User: The target is a DUF5071 domain-containing protein from Enterobacterales.

Target sequence: MELLKKMCPEFDFGVLSPDLLSMIPKNKADTQAVQHAMRAGYPAVKPILPVLLSWLQDYNWPVAQELTPFLASIGTPLKEPVAAVLKTDDIIWKYWVLSLLVNTPDLKLATALEEELNALCRRNLQFSASLDEDQQSVNREVETLLAKLGQP

Starting minibinder sequence: PPLSPAGLAAAMESLIEALAELWKEFRRIADRLRREQRRENGEDTRDFSRRPYRLSGPLAGFEAINDAIDDAYDKVVFEYIRRAAQ

Structure prediction before any mutation:
Amino acid sequence: MELLKKMCPEFDFGVLSPDLLSMIPKNKADTQAVQHAMRAGYPAVKPILPVLLSWLQDYNWPVAQELTPFLASIGTPLKEPVAAVLKTDDIIWKYWVLSLLVNTPDLKLATALEEELNALCRRNLQFSASLDEDQQSVNREVETLLAKLGQP
Amino acid sequence: PPLSPAGLAAAMESLIEALAELWKEFRRIADRLRREQRRENGEDTRDFSRRPYRLSGPLAGFEAINDAIDDAYDKVVFEYIRRAAQ
Repeated sequence: MELLKKMCPEFDFGVLSPDLLSMIPKNKADTQAVQHAMRAGYPAVKPILPVLLSWLQDYNWPVAQELTPFLASIGTPLKEPVAAVLKTDDIIWKYWVLSLLVNTPDLKLATALEEELNALCRRNLQFSASLDEDQQSVNREVETLLAKLGQP
Repeated sequence: PPLSPAGLAAAMESLIEALAELWKEFRRIADRLRREQRRENGEDTRDFSRRPYRLSGPLAGFEAINDAIDDAYDKVVFEYIRRAAQ
């Protein structure tokens, strides 16, 4: 259970209906499951949003590419599961989630996450001298978003 | 002769966690190299509407290793997650 919470934060691993289970990709190429999720739409997919987000750990996966426009269209209901991703230590996952779902033209999710973005920015400044290139990419995404929201 | 059921479960979780950490390290390297290759090709690395980006030329062999790690991650880690959701 502790390992599962680490891999899919905010996911309730209780029994899911067969219909919801069919919307979880079986592998990186299972775009049929993604299409099932898209047809069901939000709020039907709400219970599986955390595991759908876990498929954005690598945007080069076919399922990640198909999921992205669908997840981006959901907007502010993504606040809680996305905030959980931002608290993890998975720098690449954070980068993709920020770049693909938060940094959108309408900035709806970014506005909802402003406090989380500020907290992430403050934490990164405390350790900026030791940050590696991947962490610097996340920092640049956060700074870009805060600038778009009218923050320094 | 097999381990106890509890010992086997703990060993399996340790292997899953080790595989996930290995996958994350390959992920970081692959993403960095793919971004560098996009910059060298004059592409906007922020344009995510582009086709999936893969390494080419001398680094194409790294993509084969990366695919094998991805396949192991799929079959072990995400299957473990899916079973827990059933």

Advisor: Every structure and binding outcome here comes from a computed prediction of the interface, not from measurement.

User: What happens with E to N at position 21 and R to T at position 34, both in the binder's first helix?

Advisor: This mutant ranks worse than the starting design. Originally, R34 rests against target N60 and E21 grazes target K6. The mutant has no reliably predicted placement, so its contacts are unknown and neither mutation can be singled out.

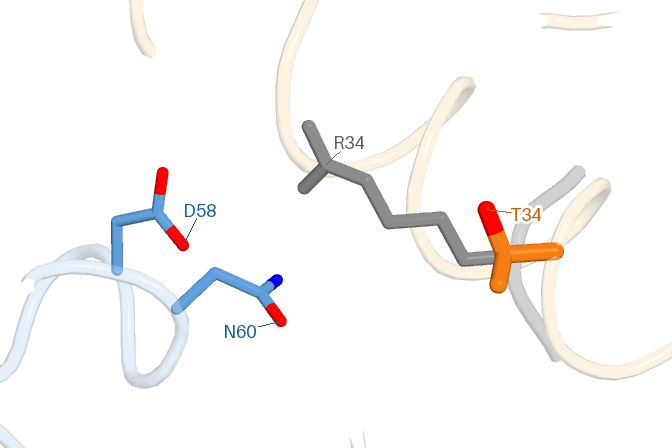
R to T at position 34, overlaid on the earlier pose, with the old side chain gray, the new one orange and target D58 and N60 blue. The close-ups each come from a single predicted structure, whose polar contacts are dashed; the text counts only contacts that most of the models share.

User: What about F to P at position 48, in the loop between the binder's helices?

Advisor: The mutation is predicted to be neutral, and the starting design stays. F48 lies against target W96, S99 and L100, whereas proline makes no lasting contact. Binder P52 picks up target N60. In this pose, the design does not seem to depend on the aromatic ring.

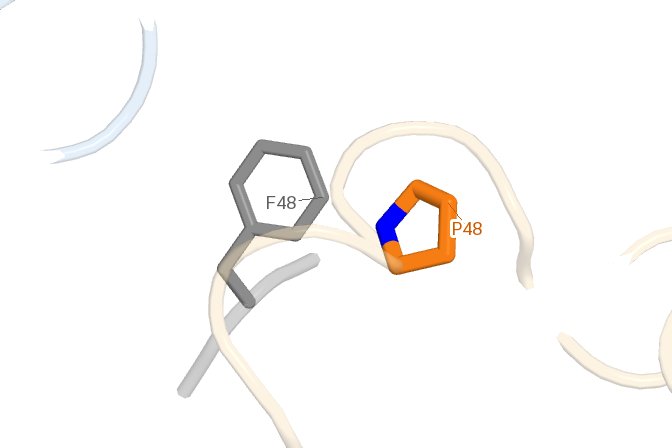
F to P at position 48, with the old binder overlaid on the new pose and no target residue near enough to draw.

User: And D to W at position 31 with D to Y at position 71, one in each helix?

Advisor: The pair scores level with the start and is not kept. D31 sits near the like-charged target D58, while tryptophan reaches target I92, Y95 and W96 and hydrogen-bonds to D134. Tyrosine, however, gives up D71's salt bridge to target K28, and the pose shifts, breaking binder R28's bridge to target D132. The gains and losses may cancel.

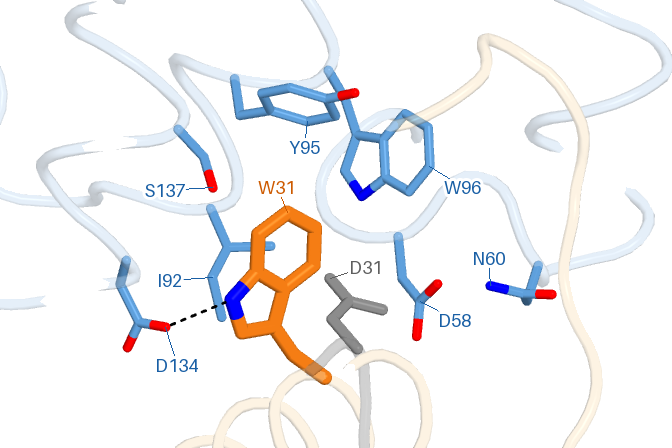
D to W at position 31, with target D58, N60, I92, Y95, W96 and D134.

User: How do W to L at position 23, in the first helix, and D to A at position 47, in the loop, fare?

Advisor: This mutant ranks far better and becomes the best design so far. Leucine loses the tryptophan's contacts with target Q57 and W61, and alanine only brushes target S137 and R140, where D47 has no steady partner. The binder shifts, forming salt bridges from its K24 to target D89 and from its R35 to target E133. Shedding a bulky ring, a negative charge or both may let it settle against these acidic residues.

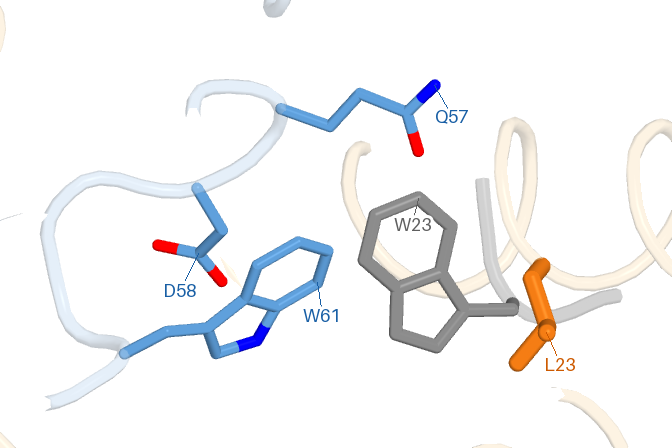
W to L at position 23, with target Q57, D58 and W61.

User: From there, what about P to Y at loop position 52 and D to Q at position 70, in the second helix?

Advisor: Together they are predicted to be strongly deleterious. In the best design so far, D70 forms a salt bridge with target K28, and P52 lightly touches target N60 and Q65. The mutant cannot be placed with confidence. Losing the charge pair or the proline's rigidity could be responsible.

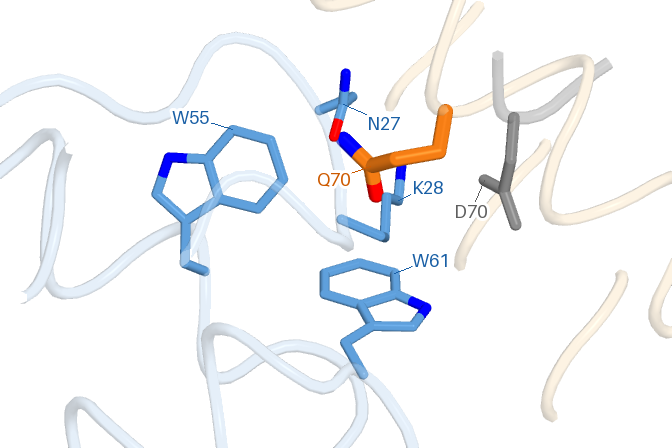
D to Q at position 70, overlaid on the earlier pose, with target N27, K28, W55 and W61.

User: What does D to N at position 31 do alone?

Advisor: The mutant is predicted to bind much more tightly, so N31 is carried forward. Aspartate hardly reaches target I92, but asparagine sits against it and hydrogen-bonds to target D134. Binder R28 and R35 also gain packing against target D134 and E133, respectively. The likely reason is that an amide keeps aspartate's size while replacing its negative charge with a hydrogen-bond donor, which suits this acidic patch.

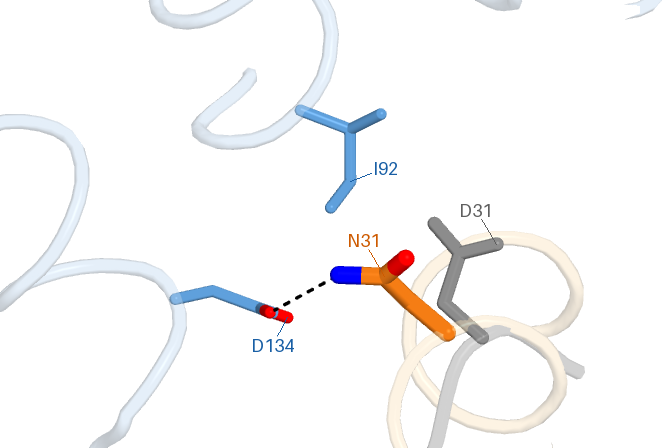
D to N at position 31, with target I92 and D134.

User: What if F to P at position 48 now comes with R to E at position 83, in the second helix?

Advisor: That mutant scores below the best design so far. F48 now nestles among target I92, Y95, W96, D134 and S137, with a backbone hydrogen bond to Y95. Proline retains only the packing against Y95 and W96. Neither residue at position 83 holds a target contact, which points toward the proline, although the charge reversal may contribute.

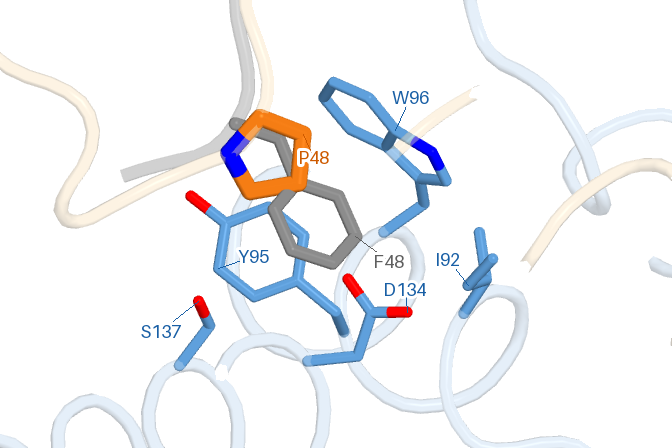
F to P at position 48, with target I92, Y95, W96, D134 and S137.

User: How about D to Q at position 74, in the second helix?

Advisor: It is predicted to be harmless, with no gain, so D74 stays. Glutamine keeps the contacts with target N27 and W55 but loses the salt bridge to target K28. Binder D67 pairs with that lysine instead, which may compensate.

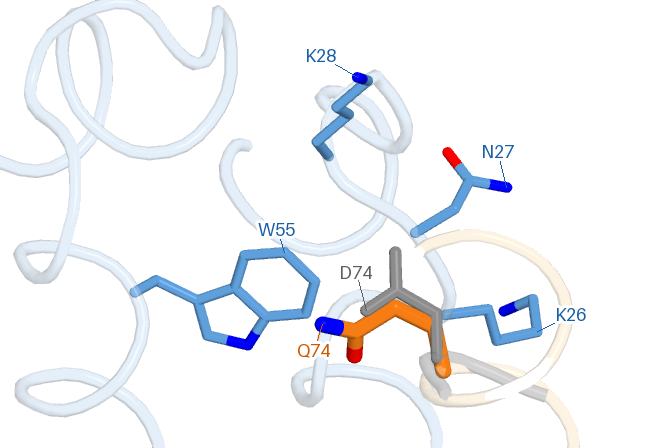
D to Q at position 74, with target K26, N27, K28 and W55.

User: And Y to L at loop position 53 with Y to R at position 80, in the second helix?

Advisor: The ranking is about the same, and neither is kept. Y53 only skims target N60, while leucine makes a backbone hydrogen bond to it. Y80 leans on target L4, whereas arginine just grazes target M1 and L4. Neither tyrosine ring appears essential.

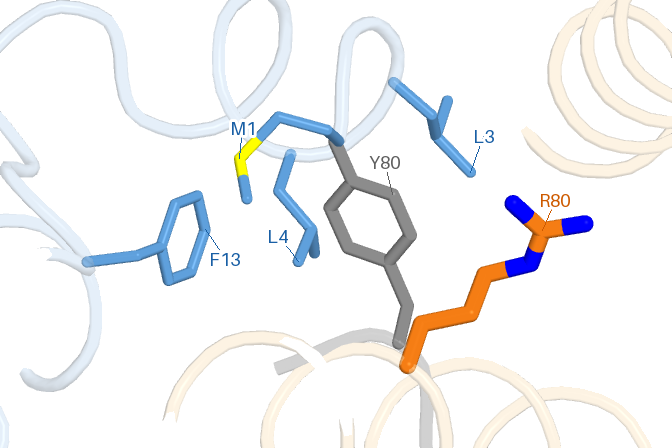
Y to R at position 80, with target M1, L3, L4 and F13.

User: What comes of F to N at position 48?

Advisor: This mutant is predicted to bind far more weakly. Asparagine holds none of the phenylalanine's contacts around target I92, Y95 and W96, and binder R46 loses its backbone hydrogen bonds to target S137 and R140. A small polar side chain probably cannot anchor the loop on this largely hydrophobic patch. Position 48 tolerates proline in the starting design, so its importance seems to depend on the pose.

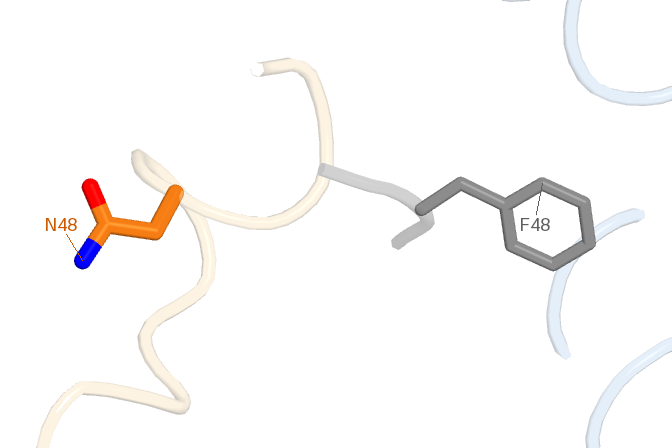
F to N at position 48, with the old binder overlaid on the new pose and no target residue within drawing range.

User: What about L to R at position 23 together with R to K at loop position 51?

Advisor: The pair is predicted to be beneficial, giving a new best design so far. Unlike leucine, R23 reaches target W61, while K51 drops R51's faint contact with target N60. Binder R27 also meets W61, and binder R34 gains a salt bridge to target D58, although binder R46 loses its hydrogen bonds to target S137 and R140. Arginine's flat, positive group often suits an aromatic face, which may help here, but the mutations' effects are not separated.

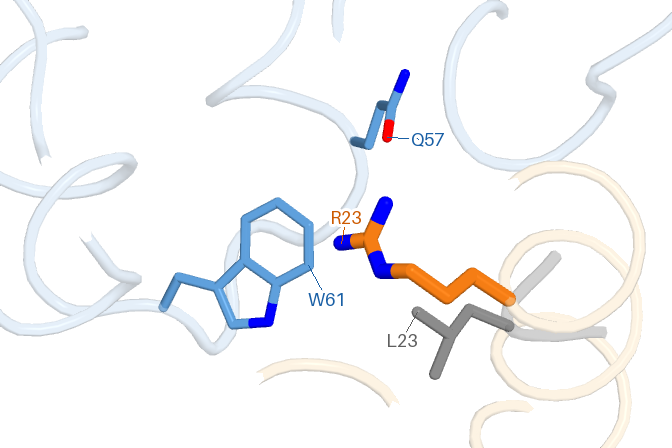
L to R at position 23, with target Q57 and W61.

User: How does E to L at position 13, early in the first helix, compare?

Advisor: It scores about the same and is left out. E13 has only a glancing contact with target M1, and leucine finds no steady partner, as might be expected at the edge of an interface.

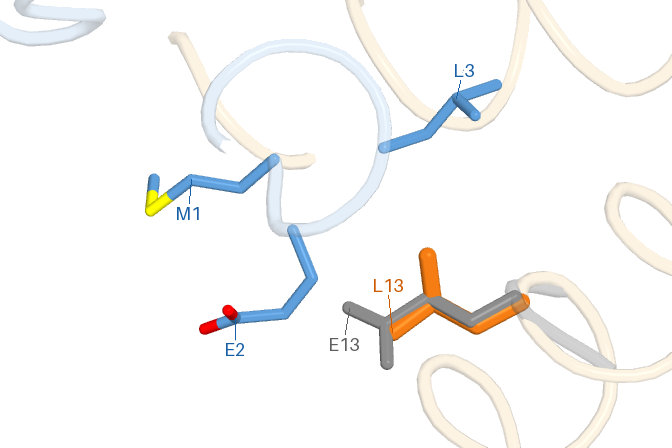
E to L at position 13, with target M1, E2 and L3.

User: And E to F at position 17 with K to I at position 24, along the same helix?

Advisor: These are predicted to be neutral and are not adopted. Phenylalanine reaches target M1 and E2, where E17 makes no regular contact. Isoleucine stays against target D90 but cannot form K24's salt bridge to target D89. Either the new packing offsets that loss, or neither matters much.

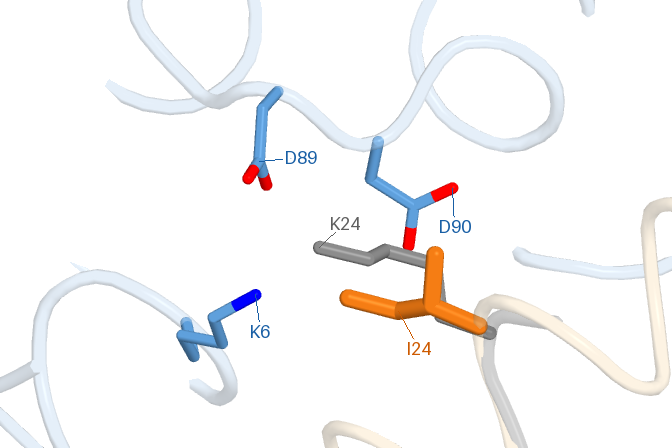
K to I at position 24, with target K6, D89 and D90.

User: What about E to L at position 17 and A to F at position 85, near the binder's C terminus?

Advisor: The mutant ranks alongside the best design so far, which stays. Position 17 remains off the target. A85 touches target L16, and phenylalanine extends that to S17 and L21, while binder Y80 loses target F13. The larger side chain brings no net predicted benefit in this pairing.

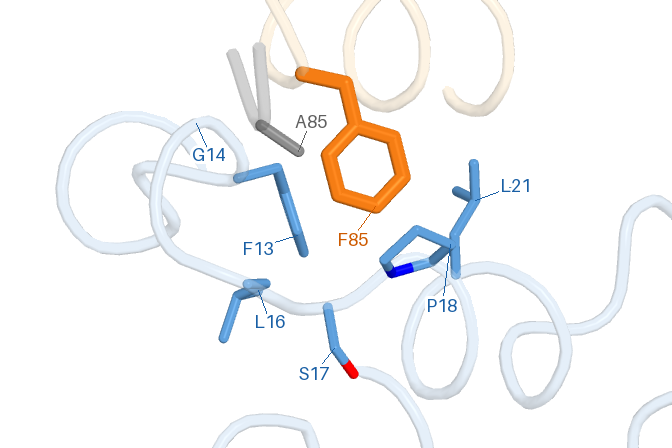
A to F at position 85, with target F13, L16, S17 and L21.

User: What happens with E to D at position 17 and D to E at position 74?

Advisor: Predicted binding is essentially unchanged, so neither carries forward. D17 gains a hydrogen bond to the backbone of target M1 but sits near the negative target E2. E74 keeps target N27 and W55 and adds a hydrogen bond to the backbone of target K28. Position 74 thus seems to accept aspartate, glutamate or glutamine.

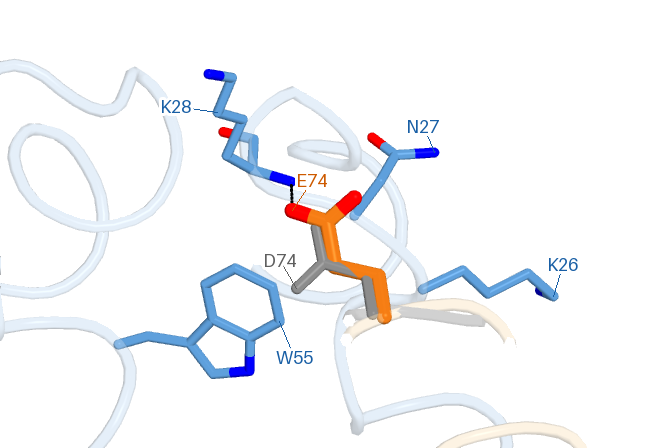
D to E at position 74, with target K26, N27, K28 and W55.

User: How does F to L at position 48 fare?

Advisor: It is predicted to be harmful. Leucine still lies against target I92, Y95 and W96, and makes a backbone hydrogen bond to Y95, but lacks phenylalanine's reach to target D134 and S137. Binder R35 also trades its salt bridge with target E133 for other contacts. In this pose, hydrophobicity alone seems insufficient, and the larger, flat ring probably fills the site better.

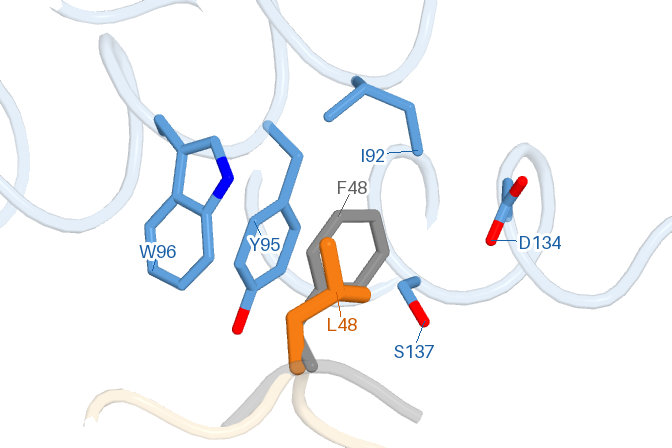
F to L at position 48, with target I92, Y95, W96, D134 and S137.

User: And R to F at position 50, in the same loop?

Advisor: The mutant scores on a par with the best design so far, and R50 remains. Both side chains lie against target Y59, W96 and L100, but only arginine hydrogen-bonds to target S99. This suggests that covering the nonpolar surface matters more here than the charge or those bonds.

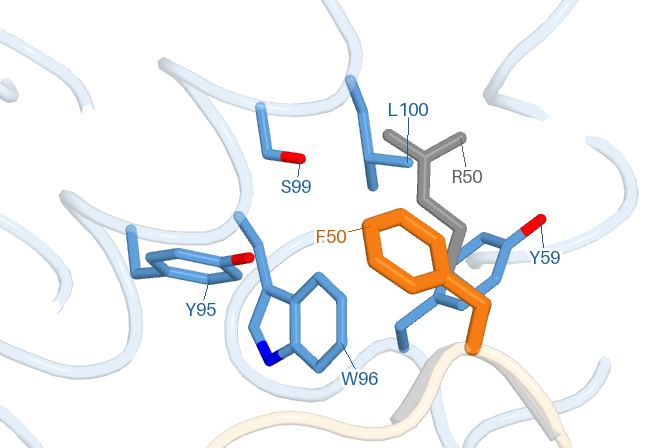
R to F at position 50, with target Y59, Y95, W96, S99 and L100.

User: What does R to A at position 82, in the second helix, do?

Advisor: It is predicted to be neutral and is not kept. Alanine loses the arginine's contact with target L21, and binder F78 lets go of that residue too. Packing against L21 apparently contributes little.

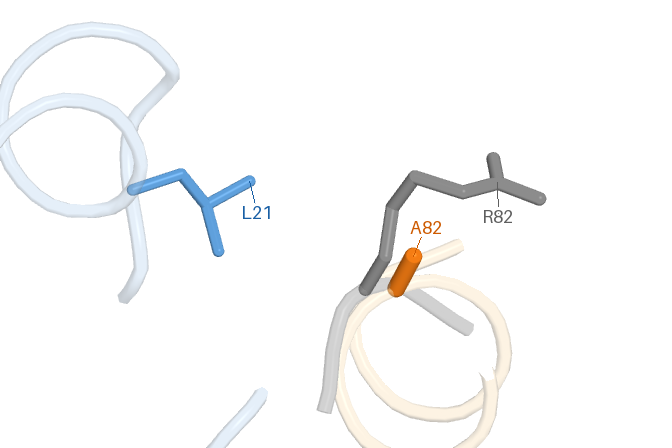
R to A at position 82, with target L21.

User: What about R to Y at position 23 with R to L at position 50?

Advisor: This mutant ranks worse. Tyrosine still meets target W61, but leucine keeps only target Y59, losing W96, L100 and the hydrogen bonds to S99. Binder D70 also loses its salt bridge to target K28. Since phenylalanine at position 50 preserves the packing and is tolerated, leucine's poorer coverage is a plausible cause, though losing the charge at position 23 may matter too.

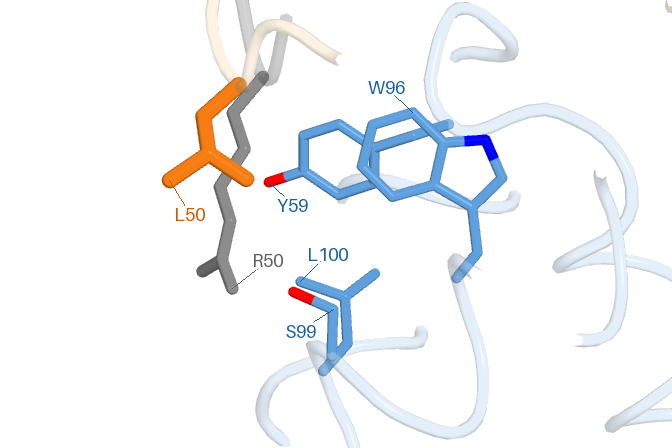
R to L at position 50, with target Y59, W96, S99 and L100.

User: Which design is best overall?

Advisor: The best design has this sequence: PPLSPAGLAAAMESLIEALAELRKEFRRIANRLRREQRRENGEDTRAFSRKPYRLSGPLAGFEAINDAIDDAYDKVVFEYIRRAAQ

Relative to the start, it carries W to R at position 23, D to N at position 31, D to A at position 47 and R to K at position 51. It ranks far better than the start, and its interface is predicted with confidence.

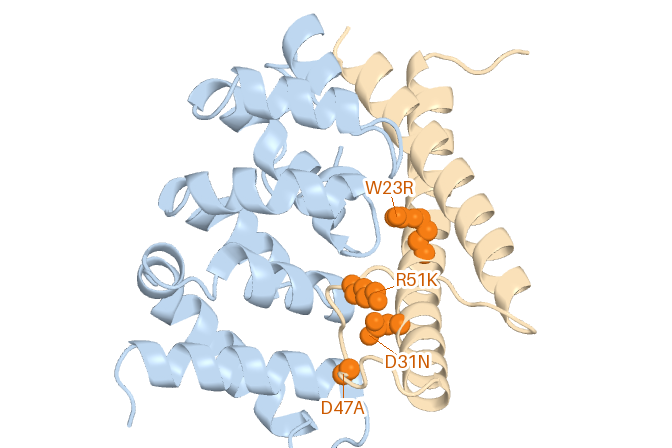
The final complex, with the target pale blue, the binder pale orange and side chains that differ from the start as orange spheres.

User: What does this target want from a binder?

Advisor: The predictions favor a positively charged first helix facing the target's acidic residues. Binder R28, R35 and R39 pair with the target's D132 to D134 stretch, while binder K24, R27 and R34 pair with target D89, D90 and D58, respectively. Among these charges, position 31 does best with asparagine, a small neutral donor to target D134 and the clearest single gain. Arginine at position 23, against target W61, is favored too, though only paired mutations support it.

In the binder's loop, the predictions favor phenylalanine at position 48 against target I92, Y95 and W96, and a side chain at position 50 large enough to cover target Y59, W96 and L100, such as arginine or phenylalanine. In the second helix, D67 and D70 supply acidic partners for target K28. Binder positions 13, 17, 24, 53, 74, 80, 82 and 85 tolerate the mutations tried.

The predictions argue against aspartate at position 31 and, in the final pose, a smaller or polar residue at position 48. Less certainly, because the evidence comes from pairs, they disfavor restoring W23 and D47, shortening position 50 to leucine, or removing the charges at positions 34 and 70.